# Recognizing a Proline-Rich Loop on a Phage Protein

A glycine, with no side chain to shield its backbone, sits between nearby prolines in a loop of the target, a phage protein. An antibody Fv is modelled against this loop and the strands beside it. All structures and binding outcomes here are computed predictions, not measurements.

Target sequence: MGTAKYDHPGFVADTGVQGRFVIGVWCPHGFPAHIHIGRFRPGAPAEPNLRLRIPDGVFQSISDDMEKLCRRALGQAIEENLLIDVDGAYQETRFRIDAVPWAGPLQPLIPA

Starting antibody: VH: QVQLVQSGAEVKKPGASVKLSCKASGYNITDYVLHWVRQAPGQSLEWLGWIYFENGETQYSQKFQDRVTITRDTSARTSYMELSSLRSGDTAVYFCAREGDNPVIFYLAYWGKGTLVTVSS VL: DIQMTQSPDSLAVSLGERATINCKSSQSLLWSMFNKNLLAWYQQKPGQPPKVLIYWASNRASGVPDRFSASGSGTDFTLTISSLQAADVAVYYCHQSLTGTWTFGQGTKVEIK

Modelled complex:
Amino acid sequence: MGTAKYDHPGFVADTGVQGRFVIGVWCPHGFPAHIHIGRFRPGAPAEPNLRLRIPDGVFQSISDDMEKLCRRALGQAIEENLLIDVDGAYQETRFRIDAVPWAGPLQPLIPA
Amino acid sequence: QVQLVQSGAEVKKPGASVKLSCKASGYNITDYVLHWVRQAPGQSLEWLGWIYFENGETQYSQKFQDRVTITRDTSARTSYMELSSLRSGDTAVYFCAREGDNPVIFYLAYWGKGTLVTVSS
Amino acid sequence: DIQMTQSPDSLAVSLGERATINCKSSQSLLWSMFNKNLLAWYQQKPGQPPKVLIYWASNRASGVPDRFSASGSGTDFTLTISSLQAADVAVYYCHQSLTGTWTFGQGTKVEIK
Repeated sequence: MGTAKYDHPGFVADTGVQGRFVIGVWCPHGFPAHIHIGRFRPGAPAEPNLRLRIPDGVFQSISDDMEKLCRRALGQAIEENLLIDVDGAYQETRFRIDAVPWAGPLQPLIPA
Repeated sequence: QVQLVQSGAEVKKPGASVKLSCKASGYNITDYVLHWVRQAPGQSLEWLGWIYFENGETQYSQKFQDRVTITRDTSARTSYMELSSLRSGDTAVYFCAREGDNPVIFYLAYWGKGTLVTVSS
Repeated sequence: DIQMTQSPDSLAVSLGERATINCKSSQSLLWSMFNKNLLAWYQQKPGQPPKVLIYWASNRASGVPDRFSASGSGTDFTLTISSLQAADVAVYYCHQSLTGTWTFGQGTKVEIK
């Protein structure tokens, strides 16, 4: 269990034909460790059925802010066709630092 | 400006049904769920269910699922809530309410003024 | 359904004093994806619909005065009015949205002593 607590930054993405997704970052030790993706559900919180694990040291080696990190995770998920089954059984894969950030609109979960 | 305008008060006998309406304006109604919540005199709030205008999907309270039906008419910008087999305990003010502008925050930001339904013999 | 229990049922507080309302849920309200507790607080004055004060257990809604604050996590939550004003006389409800079926607490009536 991590020793520091942080708000997990998060976004909603509308990918068009693949649907709407909720994307969040789990920071159990004060830095990102997992990126969660779940299908947006009206009236109910998303389930984090897709998780991208950030290997130790990877986040420290990049200059991404939380938004760009989420864009890379979504880009990877689209590229690898992971969003097709995000409603189903749990999926976990390794986050790819070289994934192309998805360019579409993201709506942050915490209002400005 | 988000507005939720509700139908007028109703007086019903036990065993009857009531169908209430809530007309929404000031926003794109297909983007949000609309909730129905009631409050008996002097009592707490009770959630009845929600409807998603986009596709008509509903979720109901377990307590009311056998007696409540929530529908919508998108062209009329109106949701309806029908409660059947009325009993005196159903006397309450019935509110419609819309979720907040960011729908993943999950709270009820905009409320109608409510419709009083009185069930008496 | 998740049970929501508030305490006290009613509370009398002198003007300018602190009012504290507790809410307890029968299950954790943690939305693990974002580490947010899906707990809201509402204020309801007589003859009016409820008005949201707090969302995600601790976030003040727009236009809500700074004297309203809230905290808690898991199953135990608190709403605090730091300096009670006459306008704060109302019934306060906690509310969970974690499950697909939403639940309110029974309410806490706040009065001036």

Numbering is sequential along each chain. The glycine is target G43, and heavy W50, heavy F106 and light W102 gather around it. CDR-H3 also reaches target F40 and L109, while CDR-L1 lies across the strands bearing target V22 and H36. Each design is made from the template, meaning the best sequence so far, and compared with it.

## Light S32D and light Y55W

Light S32 in CDR-L1 grazes target W26 and P48, and light Y55 in the framework grazes target P111. Together the substitutions are predicted to be harmful, and the template stands. The aspartate brushes target W26 and the tryptophan target I110, while light W31 loses target V22. Neither new residue appears to offset that loss.

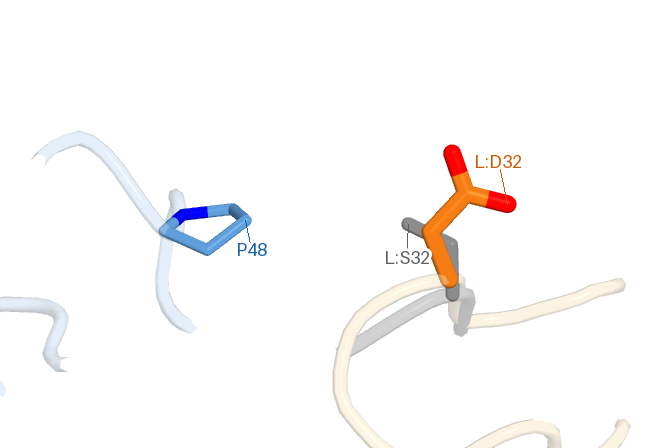
Light S32D beside target P48, with the old side chain gray, the new one orange and the target blue. Throughout, dashed lines are the polar contacts of just the one model drawn; only those that persist from model to model count as bonds in the text.

## Heavy Y52W and heavy F106L

Heavy Y52 in CDR-H2 rests on target P42, and heavy F106 in CDR-H3 covers target G43, A44 and P45. This design is a better predicted binder and becomes the template.

Both positions keep their partners. Heavy V33 now meets target G43, heavy E99 hydrogen-bonds to that glycine's backbone, and heavy E57 forms a salt bridge with target R41. Meanwhile heavy W50, light W31 and light K36 lose target P42, V22 and D7, respectively. The loop may seat better between a broader ring and a smaller hydrophobe, though neither substitution can be credited alone.

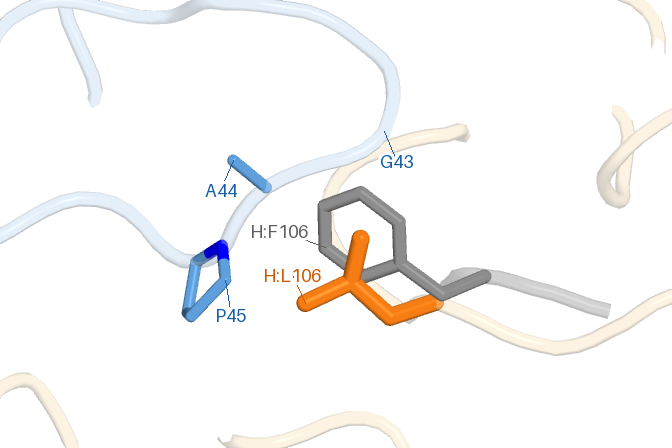
Heavy F106L with target G43, A44 and P45.

## Heavy L106Q and light M33V

Heavy L106 covers target G43 through P45. Light M33 in CDR-L1 nestles among target V22, I23, H36, I37 and P48, its backbone hydrogen-bonded to H36. The pair is predicted to be very harmful. No reliable complex emerges, so added polarity at the loop and shorter reach toward the strands both remain possible causes.

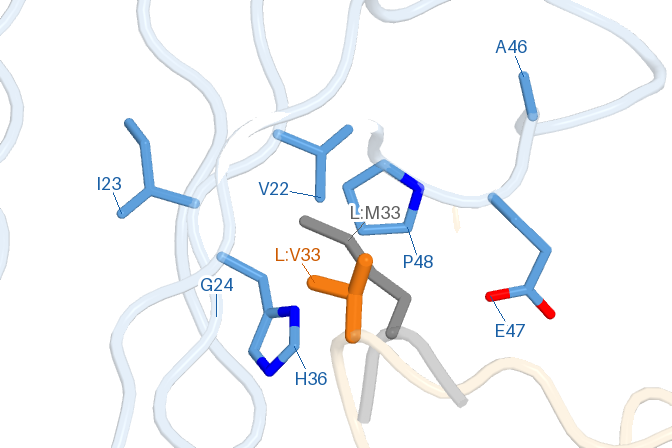
Light M33V among target V22, I23, H36 and P48.

## Light S32A and light F34Y

In CDR-L1, light S32 skims target W26, H36 and P48, while light F34 presses against target V22, G24 and L109. The result is a far poorer predicted binder, with no dependable placement on the target. One hydroxyl is removed and another added, and this design cannot separate their effects.

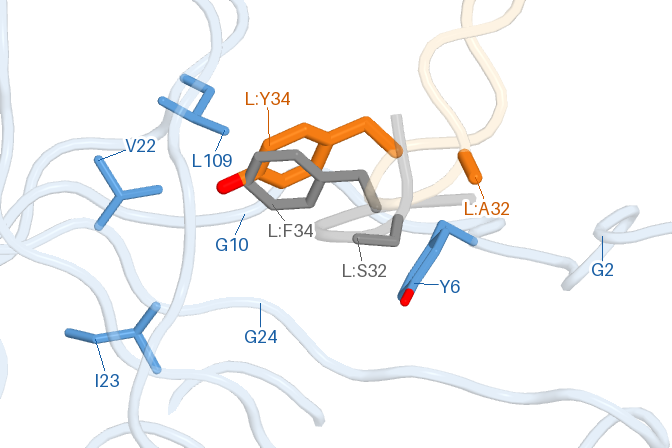
Light F34Y and S32A near target G10, V22, G24 and L109.

## Heavy L106V

Valine replaces the leucine lying along target G43, A44 and P45. This is predicted to be strongly harmful, and the bound arrangement becomes uncertain. Valine is still nonpolar but is shorter and branches nearer the backbone, so it may fail to reach a surface that leucine and phenylalanine both cover.

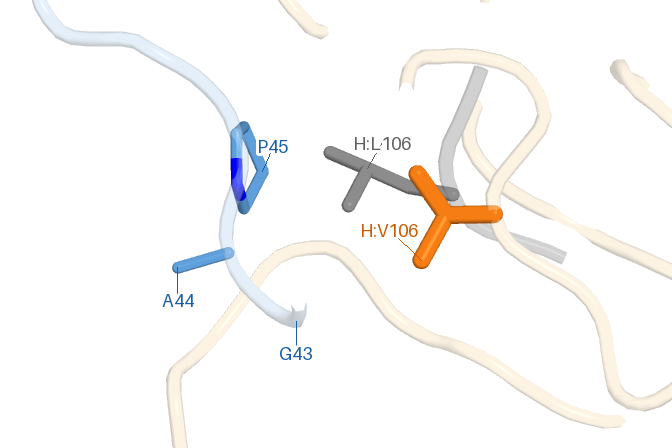
Heavy L106V beside target G43, A44 and P45.

## Light Y55K

Light Y55 makes only glancing contact with target I110. With lysine there, the antibody is a much poorer predicted binder. The lysine finds no lasting partner on the target, but so small a loss hardly explains the result. Perhaps the aromatic ring supports the neighboring antibody loops.

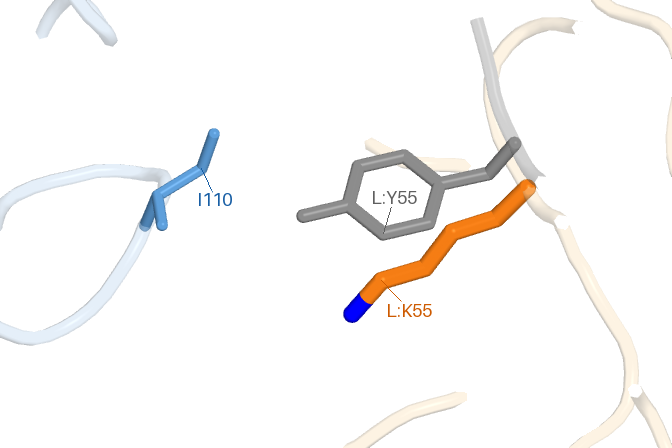
Light Y55K and target I110.

## Heavy E99R

Heavy E99 in CDR-H3 hydrogen-bonds to the backbone of target G43. Arginine is predicted to be very harmful, leaving no trustworthy model of the complex. A carboxylate can accept a hydrogen bond from a backbone amide, whereas arginine's side chain is a donor, bulkier and opposite in charge. Any of these differences could matter.

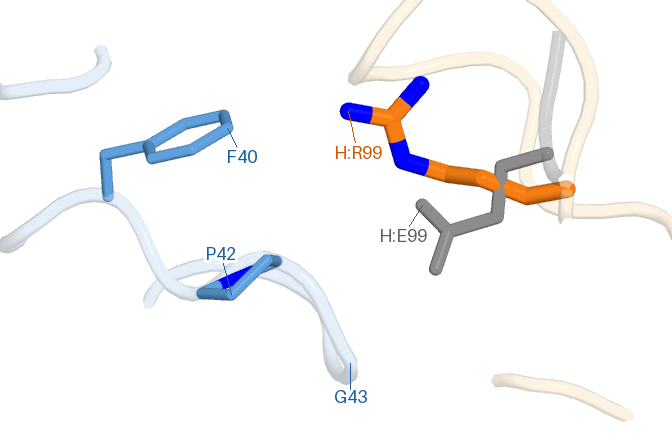
Heavy E99R near target F40, P42 and G43.

## Light W31L

Light W31 in CDR-L1 lies against target P45 and A46 and hydrogen-bonds to the A46 backbone. The leucine variant is a far poorer predicted binder. Leucine retains only target P45, although light K36 regains its salt bridge with target D7. The likely cost is the indole, which combines a broad face with a hydrogen-bond donor.

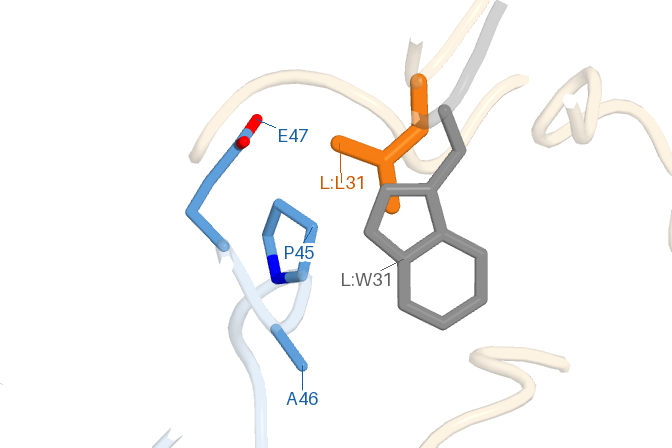
Light W31L with target P45, A46 and E47.

## Heavy D31L and light W31M

Heavy D31 in CDR-H1 brushes target R20 and P42, while light W31 holds target P45 and A46. Changing both is predicted to be severely harmful. The leucine only skims target R20, F40 and P42, and the methionine shifts to target E47. Heavy E54 gains a salt bridge with target R20, but light M33 loses target I37. The missing indole is again a plausible cause, though the heavy substitution may contribute.

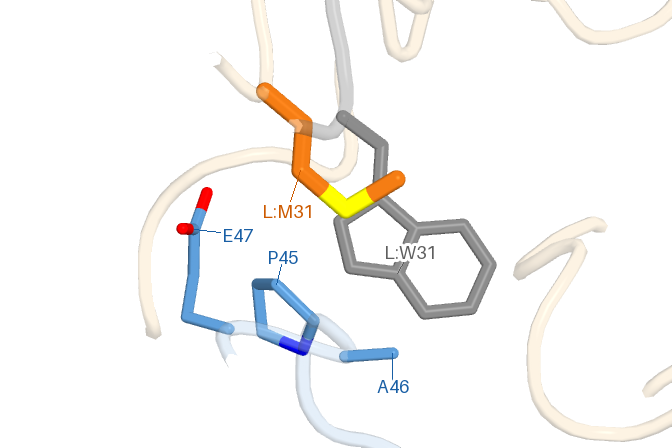
Light W31M beside target P45, A46 and E47.

## Light F34Y

This substitution adds just a hydroxyl to the ring that meets target V22, G24 and L109. The design is a much poorer predicted binder and has no well-defined docking. The hydroxyl may be crowded, or buried without a partner. It could by itself account for the earlier result with light S32A.

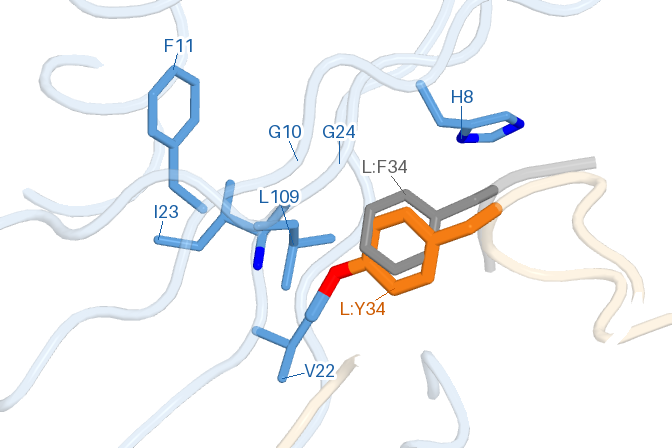
Light F34Y among target G10, V22, G24 and L109.

## Light F34Y and light L98Q

The same substitution facing target V22 is paired with one at light L98, a CDR-L3 residue at the fringe of target P45. The combination is predicted to be highly harmful. The complex is again unresolved, so glutamine evidently does not rescue the tyrosine, and its own effect is unknown.

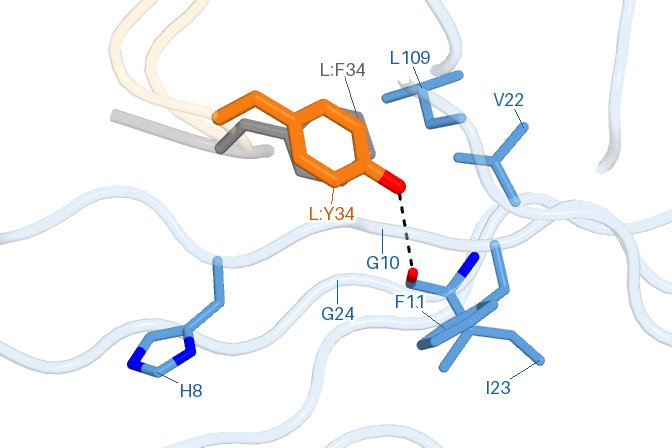
Light F34Y with target V22, I23, G24 and L109.

## Heavy L106N and light M33S

Heavy L106 lines the target's glycine loop, and light M33 fills the space around target V22, H36 and P48. A far poorer predicted binder results, without a credible bound structure. Both replacements are small and polar and probably give up nonpolar packing, though their shares cannot be separated.

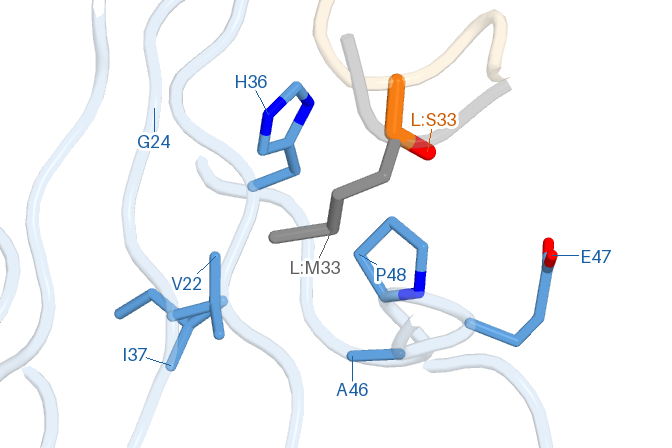
Light M33S near target V22, H36, I37 and P48.

## Heavy E99L and light S32L

Heavy E99 bonds to the target G43 backbone, and light S32 sits loosely by target W26, H36 and P48. Leucine at both is predicted to be very harmful, and the template remains the one with heavy Y52W and F106L. The new contacts cannot be assigned reliably. Leucine cannot supply the glutamate's hydrogen bond, and its bulk might also disturb CDR-L1.

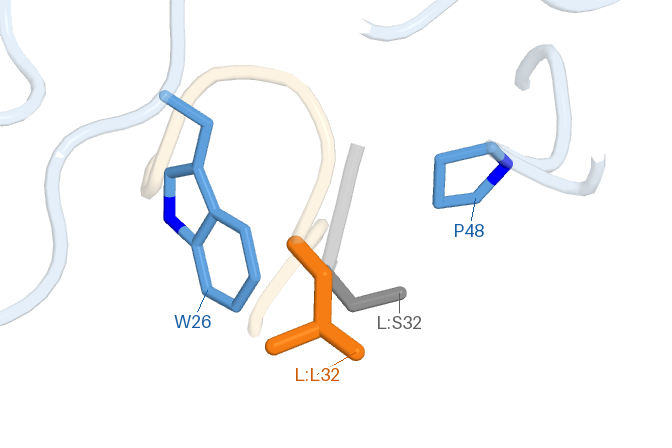
Light S32L with target W26 and P48.

## Light F34L

Leucine replaces the ring set against target V22, G24 and L109. The substitution is predicted to be helpful and enters the template. Light L34 contacts target G10 and V22, and light K36 recovers its salt bridge with target D7. Leucine outranks phenylalanine, which outranks tyrosine, suggesting a tight nonpolar space where a smaller residue lets CDR-L1 settle.

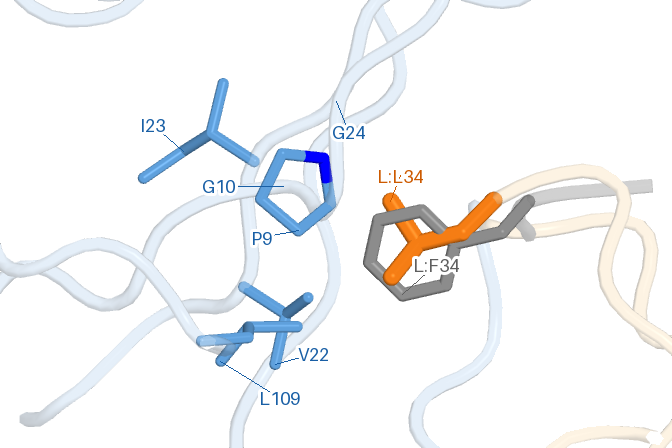
Light F34L among target G10, V22, G24 and L109.

## Light Y55W

In this template, light Y55 rests against target I110. Tryptophan is predicted to be harmless but brings no clear gain, so tyrosine stays. The new ring keeps target I110, while light L34 loses target G10. Given the lysine result, the position seems to suit an aromatic residue of either size.

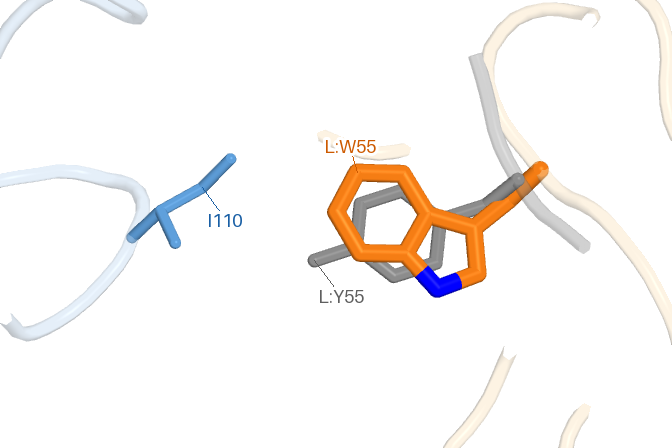
Light Y55W beside target I110.

## Heavy I29F and light S32D

Heavy I29 in CDR-H1 has no persistent target contact, and light S32 now hydrogen-bonds through its backbone to target H36. The design is a better predicted binder, and both substitutions are kept.

Heavy F29 also stays off the target. Light D32 preserves the backbone bond, leans on target P48 and forms a salt bridge with target R51, while light L34 loses target G10. The bridge is a plausible reason: it is absent from the poorer design pairing light S32D with Y55W, and may depend on the altered template. An indirect contribution from heavy F29 cannot be excluded.

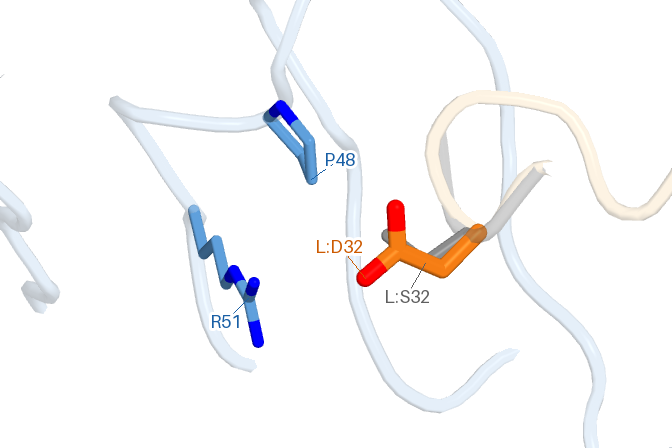
Light S32D with target P48 and R51.

## What the target asks of a binder

The best design carries heavy I29F, Y52W and F106L with light S32D and F34L. It is a far better predicted binder than the starting antibody, and its interface is modelled with confidence.

Final antibody: VH: QVQLVQSGAEVKKPGASVKLSCKASGYNFTDYVLHWVRQAPGQSLEWLGWIWFENGETQYSQKFQDRVTITRDTSARTSYMELSSLRSGDTAVYFCAREGDNPVILYLAYWGKGTLVTVSS VL: DIQMTQSPDSLAVSLGERATINCKSSQSLLWDMLNKNLLAWYQQKPGQPPKVLIYWASNRASGVPDRFSASGSGTDFTLTISSLQAADVAVYYCHQSLTGTWTFGQGTKVEIK

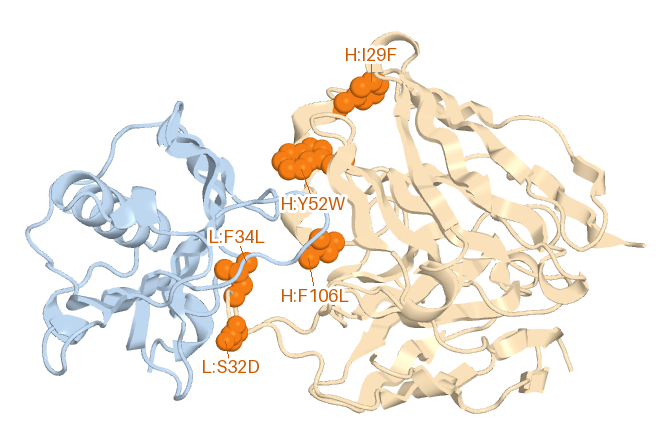
The whole final complex, with the target pale blue, the antibody pale orange and side chains that differ from the start as orange spheres.

Along the target's P42 to A46 loop, the predictions favor nonpolar cover combined with hydrogen bonds to the backbone. Heavy W52 and L106, favored as a pair, lie on the prolines, while heavy W50 and light W31 bond to target G43 and A46, respectively. Glutamate remains preferred at heavy 99, although its bond to target G43 is not evident in the final complex.

Around target V22, they favor a long, flexible hydrophobe at light 33 and a compact one at light 34. Heavy P103 and V104 cover target F40, and light W56 covers target L109 and I110. Complementary charges complete the modelled interface: heavy D31, heavy E57 and light D32 face target R20, R41 and R51, and light K36 faces target D7.

Single substitutions argue against tyrosine at light 34, leucine at light 31, lysine at light 55, valine at heavy 106 and arginine at heavy 99. The predictions also disfavor a polar residue at heavy 106 combined with a shorter one at light 33.